# Substitutions in a nanobody against a bacterial transcriptional regulator

The target was a bacterial transcriptional regulator, or possibly one domain of it, and the binder was a 124-residue nanobody.

Target sequence: MKAIIEVKRRGSVFNPARKQIAEAGRGRTPDYRLSFESARTLFAELTPARLDLLNTLRGLGPSSVYALAKAAGRNYSNVHTDIARLTELGLVDRNEDDTVEVKFNAVEIRMALEQAA

Starting nanobody: QVQLVESGGGLVQPGGSLRLSCAASGFTLSTYNMGWFRQDPGKEREFVAALLASGGATAYADSVKGRFTISRDNAKNTLYLQMNNPKPEDTAVYYCARTREGANVRYPSSVDYWGQGTQVTVSS

Modelled complex:
Amino acid sequence: MKAIIEVKRRGSVFNPARKQIAEAGRGRTPDYRLSFESARTLFAELTPARLDLLNTLRGLGPSSVYALAKAAGRNYSNVHTDIARLTELGLVDRNEDDTVEVKFNAVEIRMALEQAA
Amino acid sequence: QVQLVESGGGLVQPGGSLRLSCAASGFTLSTYNMGWFRQDPGKEREFVAALLASGGATAYADSVKGRFTISRDNAKNTLYLQMNNPKPEDTAVYYCARTREGANVRYPSSVDYWGQGTQVTVSS
């Protein structure tokens, strides 16, 4: 399962059928798709530090936020804040034992450019 | 008192369209992460789509991406799910949901309030 992070195309949603055809018949676990209004809002939420944190957590497996902060070499309070937001965005799971984890095996960031006039 | 009331379900033909509405009362819809889930009999509720309060980000299950669109109308305090090109596998009861603050929008366990549900049936 991948997390596919997208920037919405300005002023248009007029090609859903094309995407359907490309996705049909894959036969694997569905990907998670998260779309932002602009590149600015995307990178305001998915900063380099937060993206690095996702990768560190993926490598650790289920971990306390404290253990994650230690592994990342980062301040606990800042890591706690980053994890809280990544959780709301659907990118981090919190388990019943209060550990956190990343279940995606990849994050893909996509931005479709405008079609040429 | 927080309340979510879905409407707009019914029978639709494959390739057609249907719009689900969720009227919210007792809270300002735009300040919460909101979502749509669906359920087949005997199964757990499945994530369909979410609209995040801050930043306006939207999320979709891969099975509906490009066909369904989540949106809201703040003046009407109403959440929508536009269902274009529905398929027979989209047949389910659809639920409007408000996600608990700080919780992952993909999971039914993160929901603090559910609507009553509205049936969508895509004819074969």

The site on the target included a strand from Y32 to F36, a helix ending in T87, E88 and L89, and the loop leading from there to D93. Numbering is sequential along each chain and follows no antibody scheme.

All structures and outcomes here were computed, and none was confirmed by experiment. Each variant was built on the working design, meaning the best one up to that point.

## T to P at position 58, Y to H at position 107

Binder T58 in CDR2 lay against target K8 and shared a backbone hydrogen bond with target S35, while Y107 in CDR3 hydrogen-bonded to target D93. Replacing them with proline and histidine was predicted to weaken binding greatly. No reliable complex emerged. Proline lacks a backbone NH and may have disrupted the strand pairing, but neither substitution was tested alone.

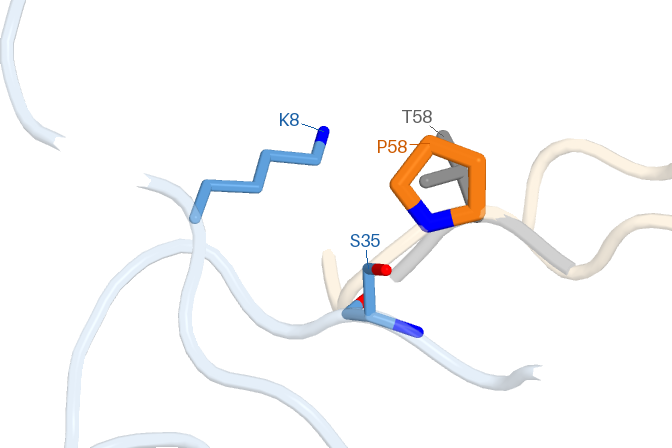
T to P at binder position 58, overlaid on the earlier pose, with the old side chain gray, the new one orange, and target K8 and S35 blue. Each close-up shows one of several predicted models, with close polar atoms joined by dashes; the text goes by what most predictions agree on, which may be fewer bonds.

## T to Y at position 58, R to F at position 106

Tyrosine replaced binder T58, and phenylalanine replaced R106 in CDR3. That arginine had touched target Y32 and F104, hydrogen-bonded to the target's G90 backbone and formed a salt bridge with its D93. By the model, this variant was far less likely to bind. Its placement was uncertain, although phenylalanine could not have supplied arginine's polar bonds.

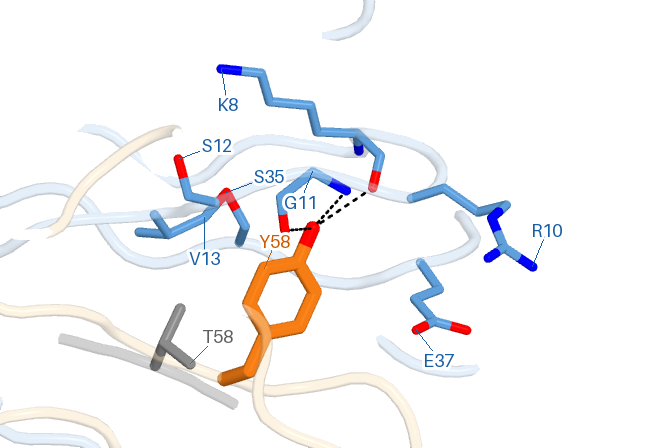
T to Y at binder position 58, with target K8, R10, S35 and E37.

## R to M at position 106

Binder R106, the salt-bridge partner of target D93, was changed on its own to methionine. Predicted binding weakened sharply. Methionine kept the contact with target Y32 but lost G90, D93 and F104, suggesting that a long nonpolar chain could not stand in for the charged guanidinium group.

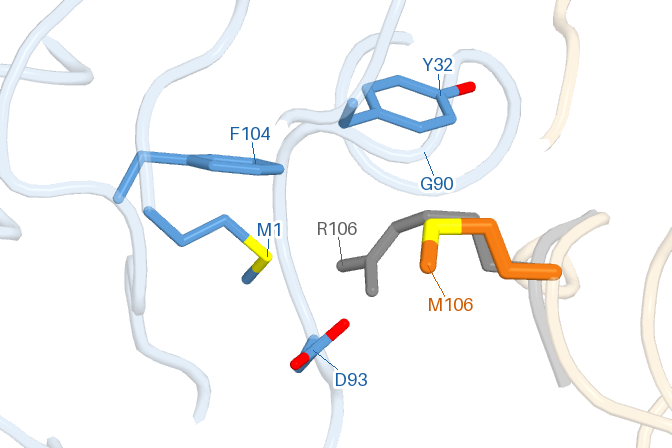
R to M at binder position 106, with target Y32, G90, D93 and F104.

## R to Q at position 106, Y to L at position 107

Binder R106 and Y107, both bonded to target D93, became glutamine and leucine. The variant was predicted to bind much more weakly. It could not be placed with confidence, plausibly because the target's carboxylate had lost both a positive charge and a hydroxyl partner.

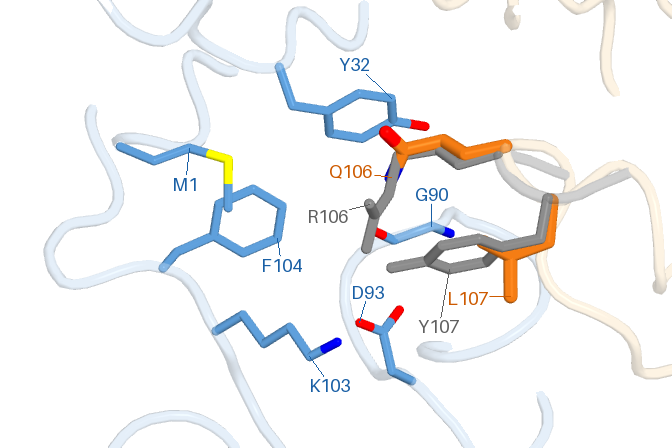
R to Q at binder position 106 and Y to L at 107, with target Y32, D93 and K103.

## T to S at position 58, N to D at position 104

Serine replaced binder T58 beside target K8, and aspartate replaced N104 in CDR3. The asparagine had rested on target T87 and G90 and hydrogen-bonded to the target's V92 backbone and D93. Together the substitutions were predicted to weaken binding.

Serine kept the backbone pairing and hydrogen-bonded to target K8. Aspartate lost the amide's bonds and put a negative charge near target D93, which also lost its packing against binder Y107. Repulsion was a likely contributor, though it was not isolated.

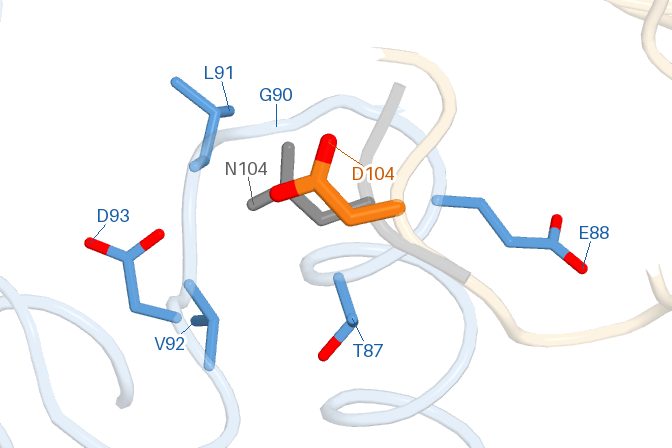
N to D at binder position 104, with target T87, G90, V92 and D93.

## T to F at position 58, N to M at position 104

Phenylalanine replaced binder T58, paired with target S35, and methionine replaced binder N104, bonded to target V92 and D93. The model rated this variant less likely to bind.

Phenylalanine lay against target K8, R10 and S35, and binder L51 and G56 gained contacts with target R10 and E37, respectively. Methionine touched target G90 and D93 without hydrogen bonds. Binder Y60 lost its backbone bond to target R33, and binder R106 its salt bridge. The added packing apparently did not repay these polar losses.

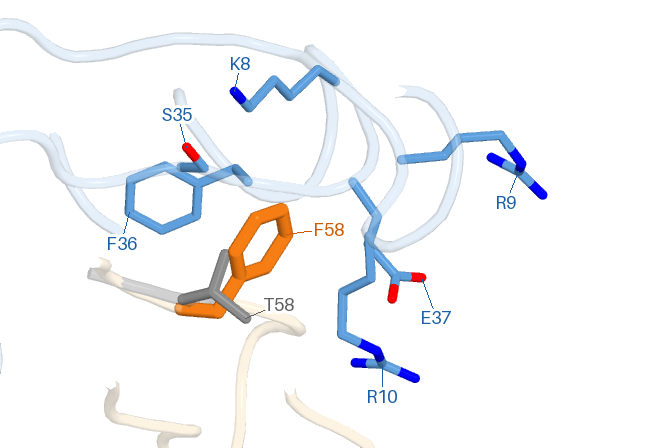
T to F at binder position 58, with target K8, R10 and S35.

## G to N at position 55, N to D at position 104

Binder G55 in CDR2, which only grazed target E37, became asparagine, while binder N104 beside target D93 became aspartate. A large loss of binding was predicted, with no dependable pose. Charge repulsion may have combined with reduced loop flexibility.

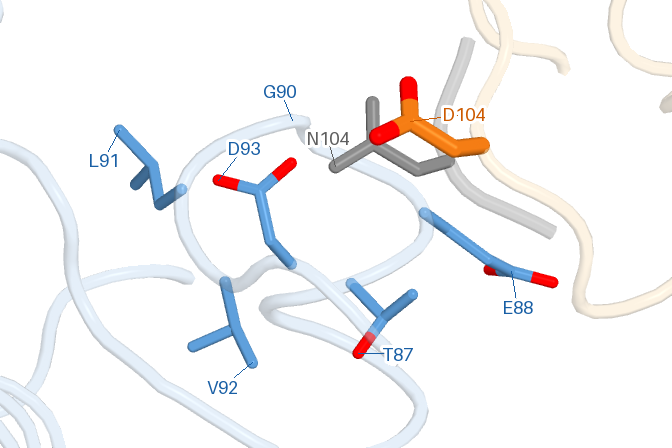
N to D at binder position 104, with the target stretch from T87 to D93.

## N to Q at position 104

Glutamine lengthened binder N104, the amide linking target V92 and D93, by one carbon. This alone was predicted to weaken binding greatly. Glutamine still bonded to target D93, but its backbone partner shifted from target V92 to G90, and contact with T87 disappeared. Exact reach seemed to matter, although the contacts did not explain why this fared worse than some double substitutions involving this position.

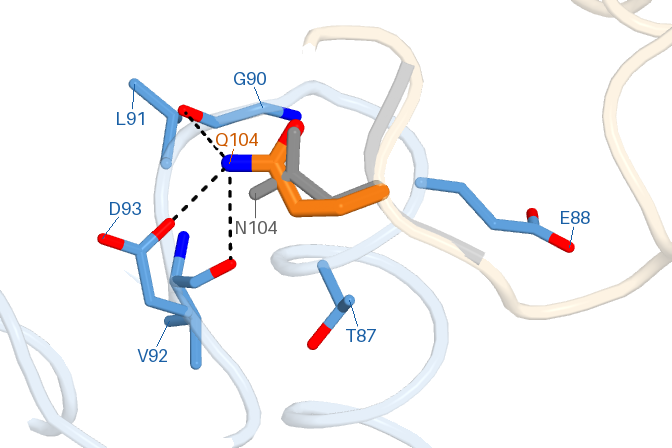
N to Q at binder position 104, with target T87, G90, V92 and D93.

## N to L at position 33, S to N at position 54

Binder N33 in CDR1, which brushed target E88, became leucine, and S54 in CDR2, hydrogen-bonded to target R85, became asparagine. The pair was predicted to bind more weakly. Leucine settled against target E88, while asparagine found no stable partner. Either the lost hydrogen bond or a nonpolar group beside a carboxylate could have been responsible.

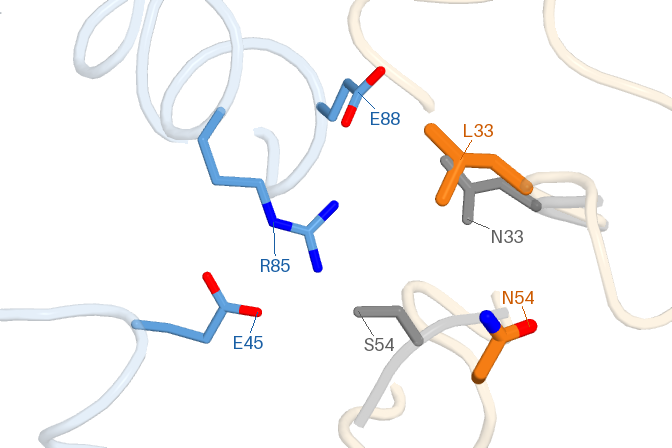
S to N at binder position 54 and N to L at 33, with target E45, R85 and E88.

## R to N at position 106

Asparagine took the place of binder R106, which had spanned target Y32, G90, D93 and F104. Binding became less likely, by the model. Only the contact with target Y32 survived, again pointing to a need for arginine's length and charge. The contacts left unclear why the penalty was milder than with methionine.

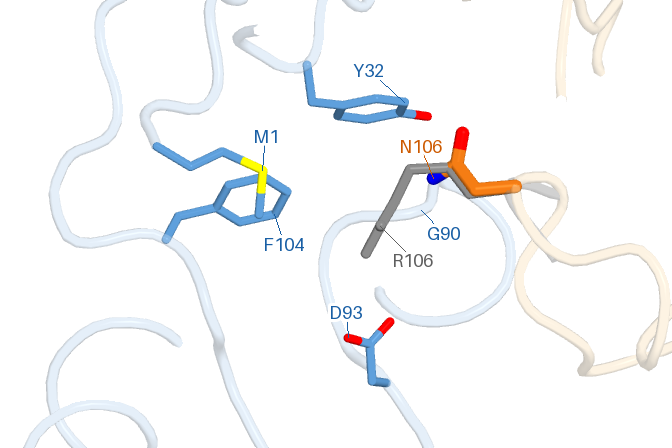
R to N at binder position 106, with target Y32, G90, D93 and F104.

## A to G at position 59, N to D at position 104

Binder A59 in CDR2, nestled against target Y32 and L34, became glycine, and binder N104, a partner of target D93, became aspartate. The variant was predicted to bind far more weakly. Its pose was unresolved, but removing a packed methyl group may have compounded repulsion between the aspartates.

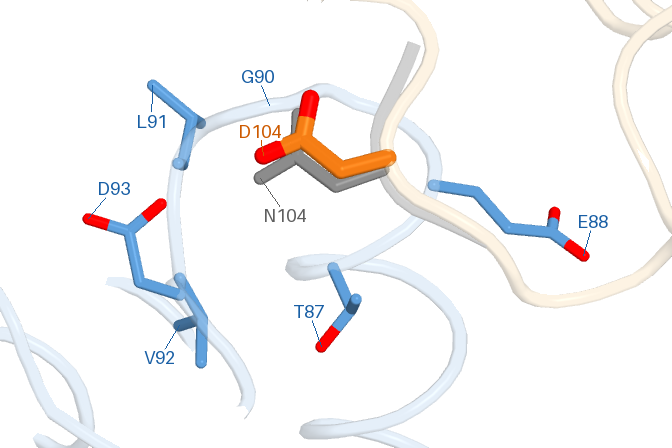
N to D at binder position 104, shown with target G90, V92 and D93.

## L to F at position 52

Binder L52 in CDR2, which touched target L89, became phenylalanine. The substitution was predicted to strengthen binding and entered the working design. The ring reached target L34 as well as L89, probably filling the hydrophobic space between strand and helix more fully. Binder T58 also gained a hydrogen bond to target K8.

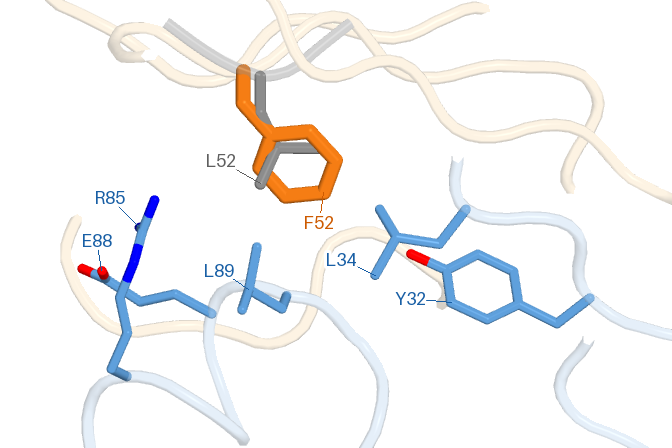
L to F at binder position 52, with target Y32, L34 and L89.

## G to R at position 56, E to K at position 101

Arginine replaced binder G56 in CDR2, whose backbone bonded to target K8, and lysine replaced E101 in CDR3, which had no lasting target contact. The variant was predicted to bind more tightly, and both substitutions were carried forward.

Arginine lay along target E37 with a backbone hydrogen bond to it, while binder T58 lost its contacts with target K8. Lysine found no steady partner. Both changes added positive charge, which may have suited the site's acidic residues, so neither could take sole credit.

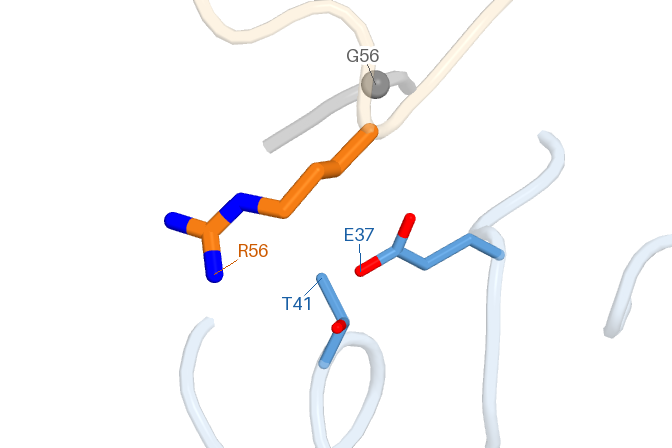
G to R at binder position 56, with target E37 and T41.

## F to V at position 52, R to L at position 106

Binder F52, against target L34 and L89, became valine, and binder R106, bridged to target D93, became leucine. The model made binding much less likely and gave no trustworthy pose. This fitted the earlier losses at position 106, though the smaller valine may also have left a gap.

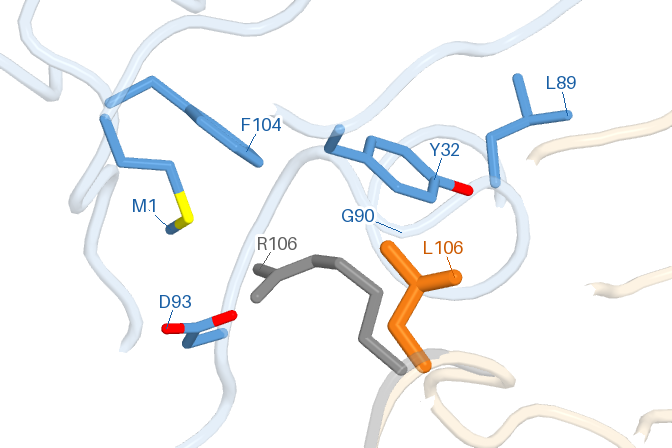
R to L at binder position 106, overlaid on the earlier pose, with target Y32, G90, D93 and F104.

## A to G at position 103, Y to R at position 107

In CDR3, binder A103, which skimmed target T87 and E88, became glycine, and binder Y107, hydrogen-bonded to target D93, became arginine. Predicted binding strengthened, and this became the working design.

Arginine formed a salt bridge with target D93 despite the like charge of target K103 nearby, and binder R56 gained one with target E37. Glycine's contacts stayed marginal. The new charge pairs were a likely cause, though loop flexibility could have helped.

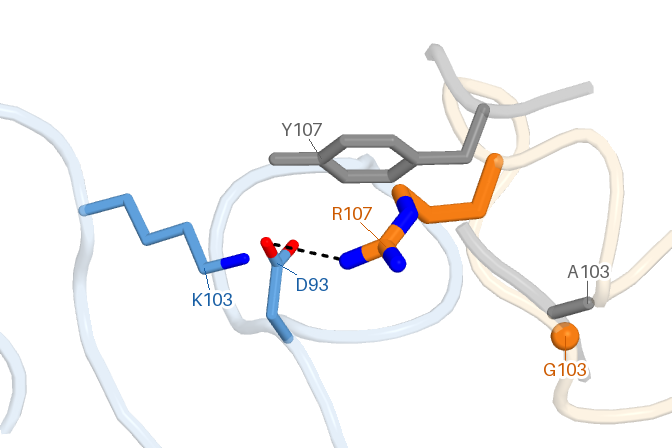
Y to R at binder position 107 and A to G at 103, with target D93 and K103.

## The final design and what the target favored

The last working design was the best overall and was predicted to bind far more tightly than the start, with a confidently modelled interface. Its new residues were F52, R56, K101, G103 and R107.

Final nanobody: QVQLVESGGGLVQPGGSLRLSCAASGFTLSTYNMGWFRQDPGKEREFVAALFASGRATAYADSVKGRFTISRDNAKNTLYLQMNNPKPEDTAVYYCARTRKGGNVRRPSSVDYWGQGTQVTVSS

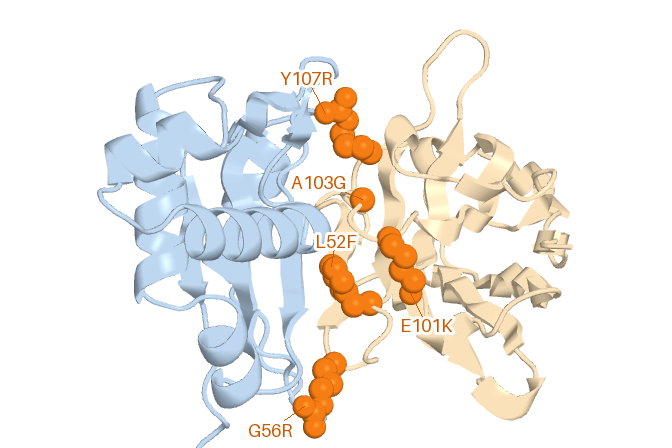
The final complex, with the target pale blue, the binder pale orange and side chains that differ from the start as orange spheres.

The predictions favored hydrogen-bond donors and positive charge around target D93: a short amide at binder position 104 and arginines at 106 and 107, the last tested only alongside G103. They also favored an aromatic ring at binder position 52 against target L34 and L89, while binder F47, A57 and A59 covered target Y32, L34 and F36.

Backbone bonds from binder positions 56, 58, 60 and 62 ran along the target strand, supported by salt bridges from binder R56, D62 and K65 to target E37, R33 and E6, respectively.

The predictions disfavored every variant that replaced binder N104 or R106. Acidic side chains near target D93, proline in the paired strand and loss of binder S54's hydrogen bond also looked best avoided, although that evidence came only from combined substitutions.